# Substitutions in a minibinder against a chalcone isomerase domain-containing protein

Target sequence: MHLRFINYSLLLIWIISSTTSWATNTQALSPLPNEVKEKWNNFSLVGQTKLRRYGFHVYDSSFWTIGDRSDDFNSANFLRTNSYALSITYARNISVQQLLSSTKKEWQRLGFAGLYPLDAWLTMLENIWPSVEKGDQLVAVVTTEGKTTFFSKSSSLGTIDDVNFGPAFLSIWLDENSRFKKNRRELLGE

Starting binder sequence: DDPTGFTWEETREIILILEGAMREARRMIAATSSGLTRRELQRALARLQENHRIAVRDYRRMGQ

Folding the sequences together gives this model.
């Protein structure tokens, strides 16, 4: 049924309109939910991005830090020296199985399969993550104490107590070898 | 969390949508008497063509 209701004239108008880009400093693209702000009142925005694939909007993402911003996001340890949050607001429905599969693929592409217990981490994530619908939010908060807590808009979802998990998860977008080069620059405020 | 997550079937559907949009863009370019409108549509067509090229490449890689 998916193709028979497409009005290509309206789709083209939408595509033409979406190429007009403007920077705003008024509201974050994926604001931190209240439950995160109640626990940490000192996150500040580093940068943000709209992720598109084939011209279709997949999600918005905002990247946050506590304390002074790092001047060297290319140092080997920057993901371990501050507390960070990565907030994602989805523009499409994605099943938890797709979320897990894609996370595994990105970790494998980064060469993490021989370094970290990816299968154990994916099992933990399967117990934490819901499937998401358009408009849903998923937020990772990575603390210097080595914990990573996931939140939806409305609740805490669960915590992974592994000092390597948070940096490895954030590396999907923020590693210098991330396949998301444009989004990485934007998330880092560049 | 995984940012793109498109399946092989979704990517195939996206290719078909892009092909329809490219056909419509070409019709609108041919029909317009406005030089400004024609240039905007030509820019949109170029973006559609690039996205289509990327989607076809990815689709072929998924099918191997």
């Amino acid at each position: 049924m998916h193709l028979r209701f497409i009005n290509y004239s309206l789709l083209l108008i939408w595509i033409i309109s979406s190429t007009t880009s403007w920077a705003t400093n008024t509201q974050a693209l994926s604001p931190l939910p209240n439950e995160v702000k109640e626990k940490w009142n000192n996150f500040s925005l580093v940068g943000q991005t709209k992720l598109r694939r084939y011209g279709f909007h997949v999600y918005d993402s905002s990247f946050w830090t506590i304390g002074d911003r790092s001047d060297d996001f290319n140092s080997a340890n920057f993901l371990r020296t501050n507390s960070y949050a990565l907030s994602i607001t989805y523009a499409r429905n994605i099943s938890v199985q797709q979320l897990l599969s894609s996370t595994k693929k990105e970790w494998q592409r980064l060469g993490f399969a021989g370094l970290y217990p990816l299968d154990a981490w994916l099992t933990m994530l399967e117990n934490i993550w819901p499937s998401v619908e358009k408009g849903d939010q998923l937020v990772a908060v990575v603390t210097t104490e080595g914990k990573t807590t996931f939140f939806s808009k409305s609740s805490s979802l669960g915590t992974i107590d592994d000092v390597n998990f948070g940096p490895a998860f954030l590396s999907i977008w923020l590693d210098e070898n991330s396949r998301f080069k444009k989004n990485r620059r934007e998330l880092l405020g560049e | 969390d995984d940012p793109t997550g498109f399946t092989w079937e979704e990517t195939r559907e996206i290719i078909l949508i892009l092909e329809g949009a490219m056909r419509e863009a070409r019709r609108m370019i041919a029909a317009t008497s406005s030089g400004l409108t024609r240039r905007e549509l030509q820019r949109a067509l170029a973006r559609l063509q690039e996205n289509h090229r990327i989607a076809v490449r990815d689709y072929r890689r998924m099918g191997q």

The target is a chalcone isomerase domain-containing protein from a Gammaproteobacteria bacterium. The 64-residue binder lays two helices across target Tyr54, Phe56 and a largely hydrophobic stretch from Leu3 to Thr19, while its N-terminal loop reaches target Arg53, Arg92 and Phe180. All structures and binding effects here, however plausible, are computed rather than measured.

## 1. T4I and A44L

In the starting binder, loop residue Thr4 rests on target Arg53 and hydrogen-bonds through its backbone to target Arg92. Binder Ala44, in helix 2, touches target Ile16. The pair is likely a wash, so the start remains the working design. Binder Ile4 moves to target Phe180 and Leu44 adds target Leu12, but contacts lost along both helices may offset these gains.

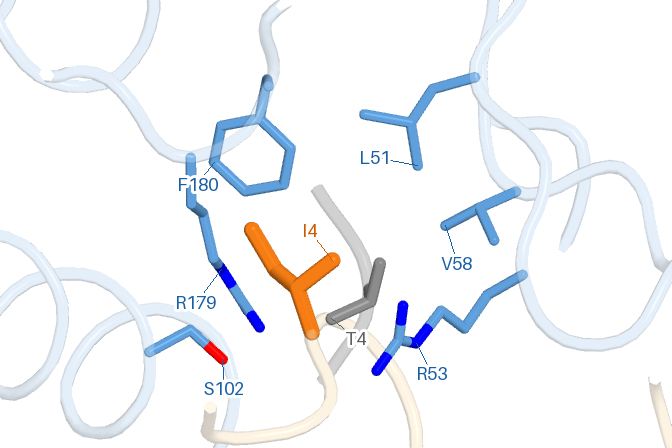
T4I near target Arg53 and Phe180, with the old side chain gray, the new one orange and target residues blue. The close-ups each come from a single predicted structure, whose polar contacts are dashed; a bond that most other predictions lack is treated as absent in the text.

## 2. P3F and A55M

Binder Pro3, in the loop, lies against target Phe180, and Ala55, in helix 2, against target Tyr54. Computed for this candidate: weaker binding. Binder Phe3 trades its old partner for target Ser102, Thr103, Ile172 and Trp173, while Met55 stays on target Tyr54. The loop may suffer from the added bulk or the loss of proline's rigidity.

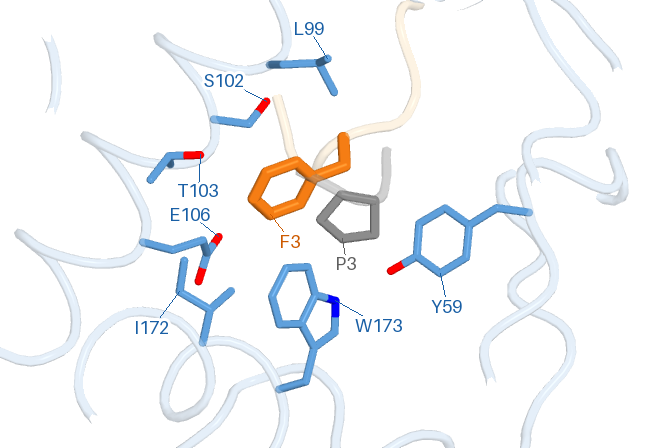
P3F among target Ser102, Thr103, Ile172 and Trp173.

## 3. E13I and L48I

Binder Glu13, in helix 1, hydrogen-bonds to target His2, and Leu48, in helix 2, meets target Ile15. Prediction: these substitutions leave binding about as it is, and neither is kept. Binder Ile13 has no stable partner, suggesting that the hydrogen bond is dispensable, and Ile48 preserves the hydrophobic contact.

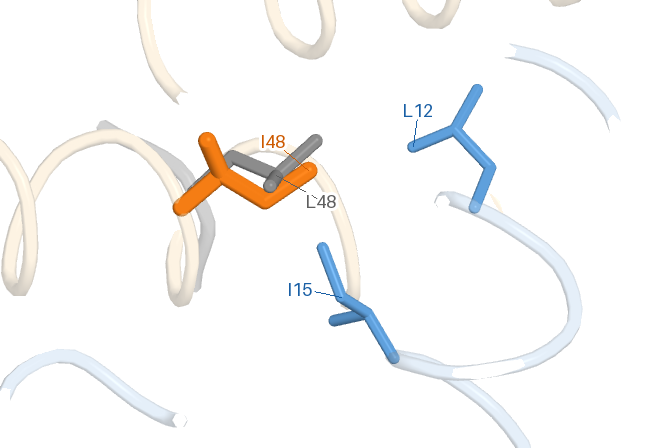
L48I beside target Leu12 and Ile15.

## 4. L18V and D58T

Binder Leu18, in helix 1, touches target Phe56. Binder Asp58, in helix 2, forms a salt bridge with target Arg53 and a hydrogen bond with target Tyr54. Predicted binding with this pair worsens. Both new side chains only graze those partners, probably because valine is too short and threonine lacks the negative charge.

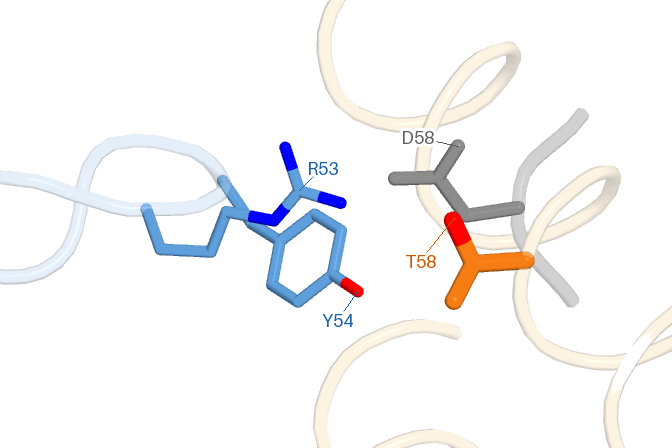
D58T beside target Arg53 and Tyr54.

## 5. P3Y and E24R

Binder Pro3 sits on target Phe180, while Glu24, in helix 1, touches target Tyr8 and Leu12 and hydrogen-bonds to target Ser9. This candidate is expected to weaken the complex. The binder shifts, with Tyr3 on target Gln98 and Ser102 and its Arg24 left without a lasting contact. Either the bulky ring or the charge reversal could be responsible.

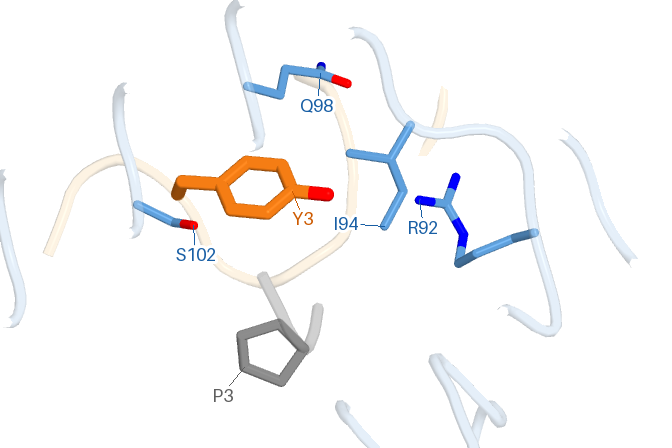
P3Y near target Gln98 and Ser102, with the old binder laid onto the new pose.

## 6. F6Y and T11I

Binder Phe6, in the loop, nestles among target Arg53, Tyr54, Val58 and Arg92. Binder Thr11, in helix 1, touches target Tyr54. The pair is likely an improvement and becomes the working design. Binder Tyr6 keeps most of the ring's contacts, Ile11 stays on target Tyr54, and binder Asn51 gains a hydrogen bond to the backbone of target Gly55. A hydroxyl may suit the nearby arginines, and isoleucine the aromatic surface, but their contributions cannot be separated.

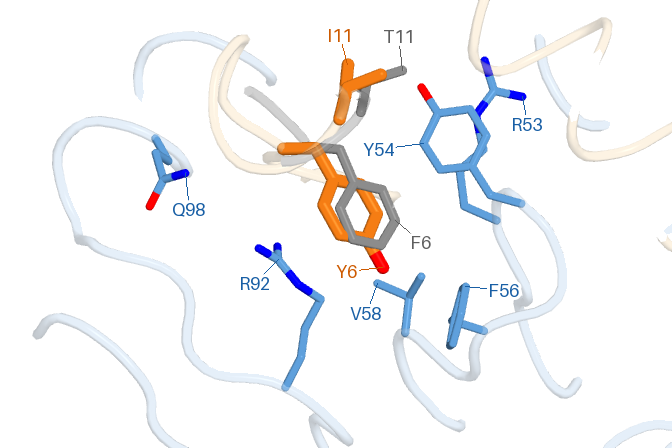
F6Y and T11I around target Arg53, Tyr54 and Arg92.

## 7. D1E and T7A

In the binder's loop, Asp1 has no regular partner and Thr7 leans on target Gln98. Computed for these substitutions: much weaker binding. Binder Glu1 stays free, Ala7 hardly reaches target Gln98, and the loop loses contacts from positions 3 and 4 to target Phe180, Arg53 and Arg92. Threonine often caps the start of a helix, so removing it may unsettle this region.

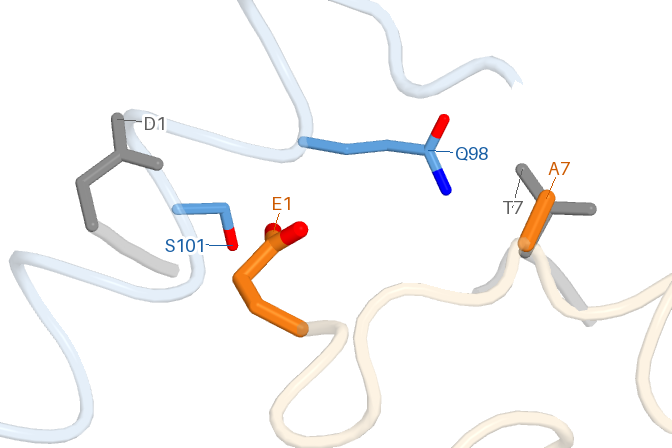
D1E and T7A with target Gln98 and Ser101, the old binder laid onto the new pose.

## 8. P3V and A25V

Binder Pro3 contacts target Phe180, and Ala25, in helix 1, contacts target Leu12. Prediction: the pair leaves binding essentially unchanged, and the working design stands. Binder Val3 adds target Glu106 and Trp173, but the helices lose contacts with target Leu12 and Ile16. The effects may cancel.

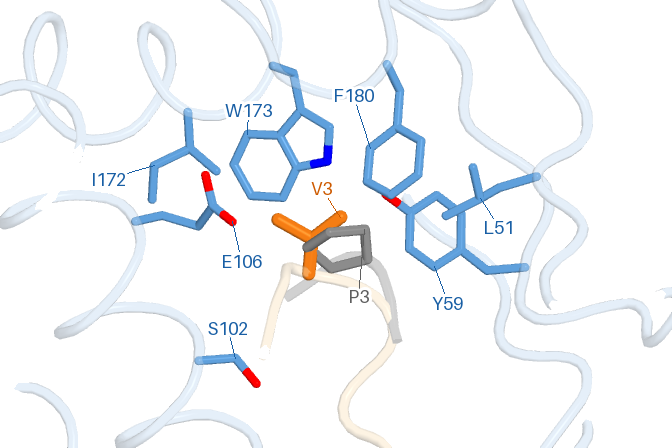
P3V among target Glu106, Trp173 and Phe180.

## 9. D1W, Y6Q and A55M

Binder Asp1 is unengaged, Tyr6 lies against target Arg53, Tyr54 and Arg92, and binder Ala55 also meets target Tyr54. Predicted binding with this candidate worsens sharply. The binder cannot be placed reliably, so its new contacts are unknown. Losing the aromatic ring at position 6 is one plausible cause.

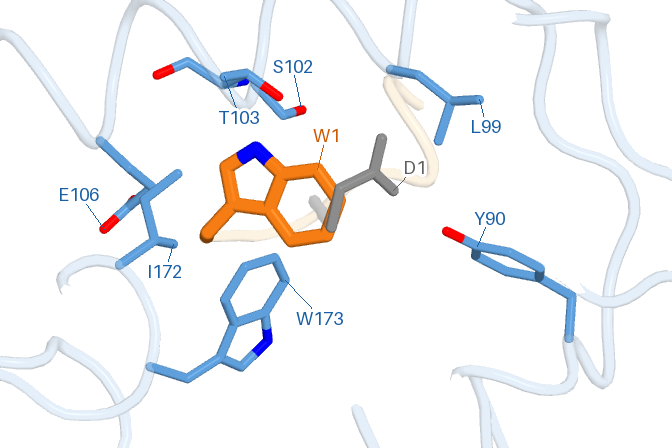
D1W near target Ser102, Glu106 and Trp173, with the variant laid onto the earlier design's pose.

## 10. S34D and I54L

Binder Ser34, between the helices, makes no lasting target contact, while Ile54, in helix 2, touches target Tyr54. These substitutions are expected to strengthen the complex, and both enter the working design. Binder Asp34 stays free, Leu54 adds target Arg53, and binder Asp1 and Asp2 engage target Arg179 and Tyr54, respectively. Leucine's shape may help in this setting, though an indirect effect of the new charge is also possible.

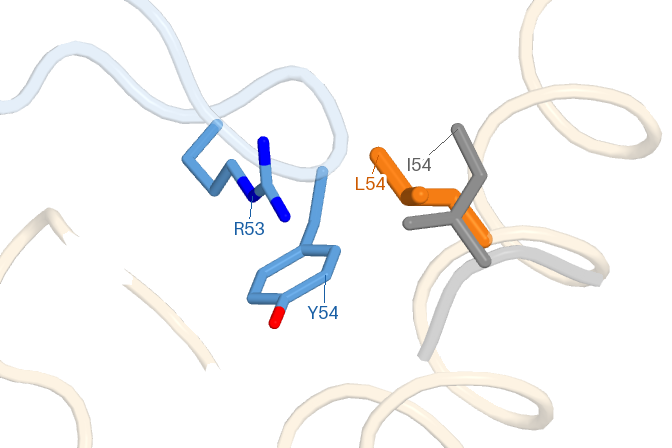
I54L beside target Arg53 and Tyr54.

## 11. G20A and L54I

Binder Gly20, in helix 1, only brushes target Tyr8, and binder Leu54 spans target Arg53 and Tyr54. The pair is likely a setback. Binder Ala20 settles against target Tyr8, but Ile54 loses target Arg53 and binder Asp2 leaves target Tyr54. Those losses may outweigh the added methyl contact.

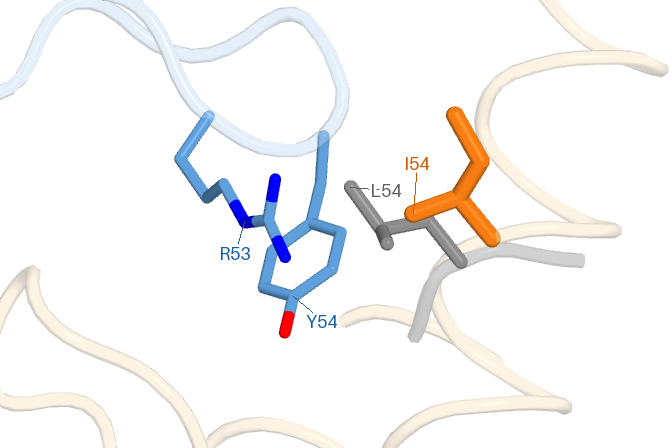
L54I beside target Arg53 and Tyr54.

## 12. I14V and A21Q

In the binder's helix 1, Ile14 covers target Tyr54 and Phe56, while Ala21 skims target Tyr8, Leu11 and Leu12. Computed for this candidate: weaker binding. Binder Val14 keeps the same partners with less hydrophobic surface, and Gln21 finds none. Nearby contacts with target Leu3 and Tyr8 are lost, suggesting a looser fit along the helix.

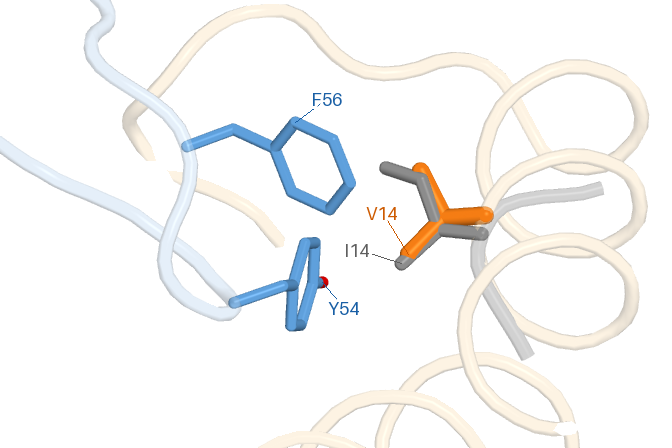
I14V against target Tyr54 and Phe56.

## 13. T32S and L54I

Binder Thr32, in the connecting loop, has no stable target partner, while Leu54 touches target Arg53 and Tyr54. Prediction: the pair weakens binding. Binder Ser32 remains free, and the only contact change is that Ile54 gives up target Arg53. This hints at a preference for leucine here, although an effect on the loop cannot be excluded.

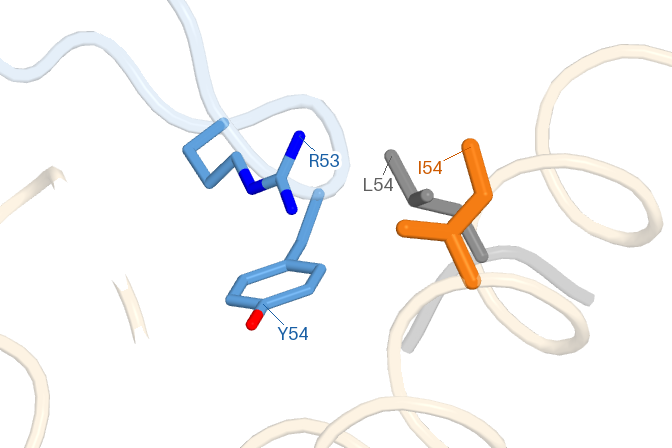
L54I next to target Arg53 and Tyr54.

## 14. E10L, G20Q and N51K

Binder Glu10, in helix 1, forms a salt bridge with target Arg92, and Gly20 grazes target Tyr8. Binder Asn51, in helix 2, touches target Tyr54 and hydrogen-bonds to the backbone of target Gly55. Modelled binding with these substitutions worsens greatly. No dependable arrangement of the complex emerges. Lost polar pairing or crowding by the longer side chains could each contribute.

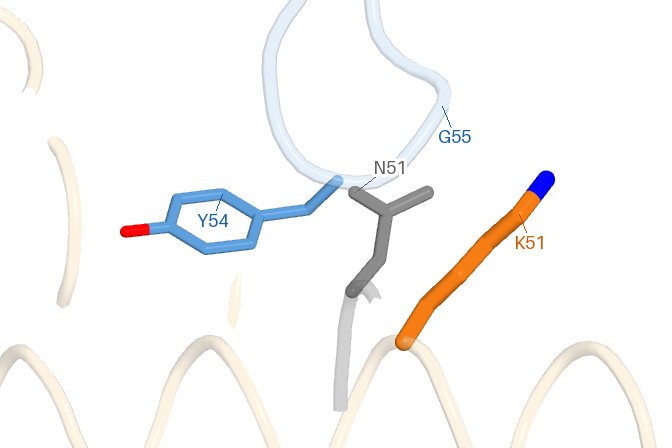
N51K beside target Tyr54 and Gly55.

## 15. E40A and R47Q

In the binder's helix 2, Glu40 has no consistent target contact and Arg47 lies on target Thr19. This candidate is expected to weaken the complex. Binder Ala40 just reaches target Ile16, and Gln47 keeps target Thr19. Distant contacts with target Arg179 and Arg53 disappear as others form, so the contacts offer no clear explanation.

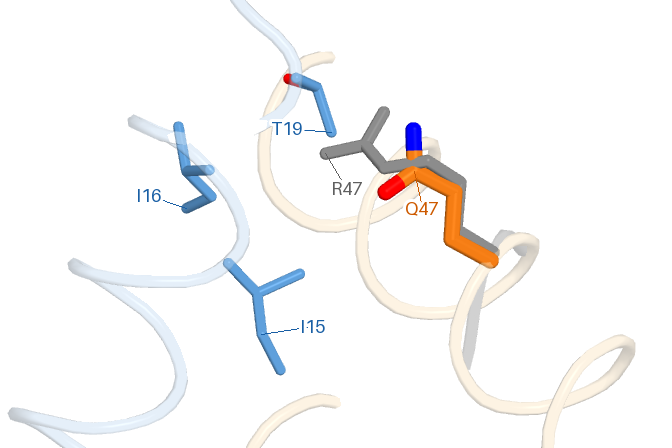
R47Q near target Ile15, Ile16 and Thr19.

## 16. A25V and L54I

Binder Ala25 rests on target Leu12, and Leu54 on target Arg53 and Tyr54. The pair is likely a step back. Binder Val25 loses its partner, Ile54 loses target Arg53, and binder Glu24 releases target Tyr8 and Ser9. Valine also disengages at position 25 in candidate 8, so its branched shape may fit less well than alanine.

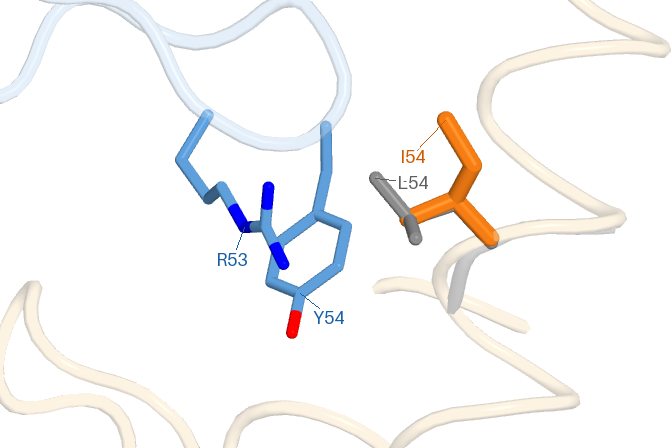
L54I by target Arg53 and Tyr54, with the old binder laid onto the new pose.

## 17. W8R, D34S and L54I

Binder Trp8, early in helix 1, and Asp34 both lack stable target contacts, while Leu54 meets target Arg53 and Tyr54. Prediction: this candidate strengthens binding, and it becomes the working design. Binder Arg8 and Ser34 stay free, Ile54 touches only target Tyr54, and binder Asn51 loses its hydrogen bond to target Gly55.

The reversions undo candidate 10, leaving W8R as the sole difference from candidate 6, so the predicted gain points to that substitution. The contacts do not explain it, though arginine may suit an exposed position better than tryptophan.

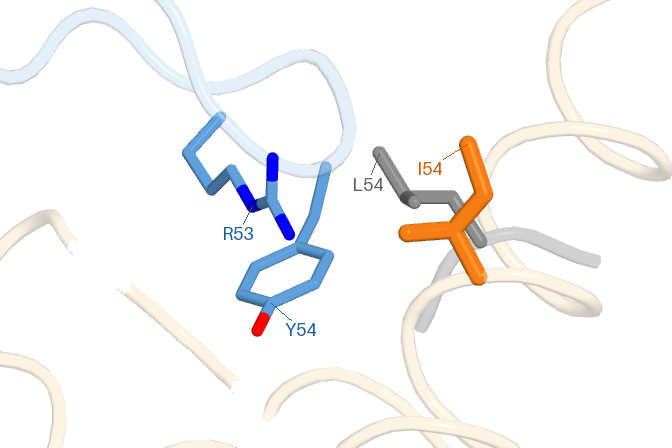
L54I alongside target Arg53 and Tyr54.

## 18. G5T and Y6V

The backbone of binder Gly5 hydrogen-bonds to target Ser102, and binder Tyr6 sits among target Arg53, Tyr54, Val58 and Arg92. Predicted binding with this pair worsens steeply. Binder Thr5 bonds instead to target Arg92 and Gln98, binder Val6 makes only glancing contacts, and Asp1 and Asp2 lose interactions with target Arg179 and Tyr54. The loop probably depends on the ring, on glycine's flexibility, or on both.

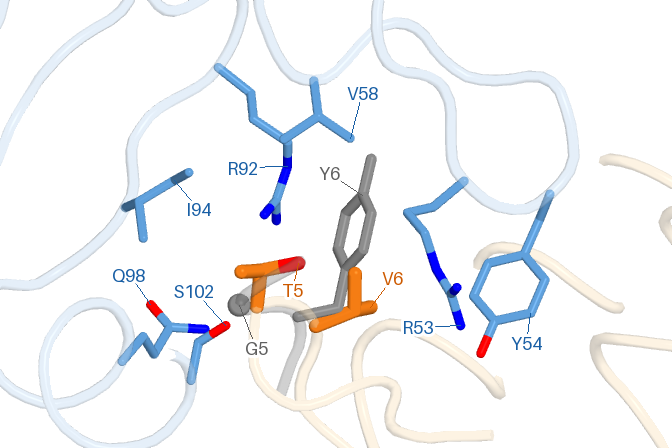
G5T and Y6V among target Arg53, Tyr54, Arg92, Gln98 and Ser102.

## The final design

Candidate 17 is the best overall. It carries F6Y, W8R and T11I and is predicted to bind far better than the start, with a confidently modelled interface.

Final sequence: DDPTGYTREEIREIILILEGAMREARRMIAATSSGLTRRELQRALARLQENHRIAVRDYRRMGQ

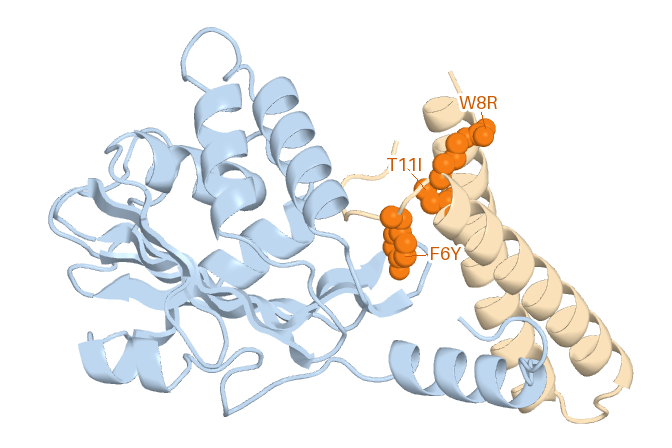
The final complex, with the target pale blue, the binder pale orange and side chains that differ from the start as orange spheres.

## What this target wants

The predictions favor hydrophobic side chains around target Tyr54 and Phe56: an aromatic ring at binder position 6, isoleucine at 11 and 14, and leucine or isoleucine at 54. Around that core, they favor binder Glu10 and Asp58 opposite target Arg92 and Arg53, with Asn51 retained. Binder Glu24 and Ala25 suit the target's N-terminal helix, while binder Gly5 and Thr7 appear to organize the loop. Off the interface, position 8 fares better with arginine than tryptophan.

The predictions disfavor large rings at binder position 3, loss of the ring at 6, and replacement of the acids at 10, 24 and 58. Extra hydrophobic bulk at 4 and 44 brings no evident benefit. Because the substitutions come in groups, most of these single-position preferences remain inferences.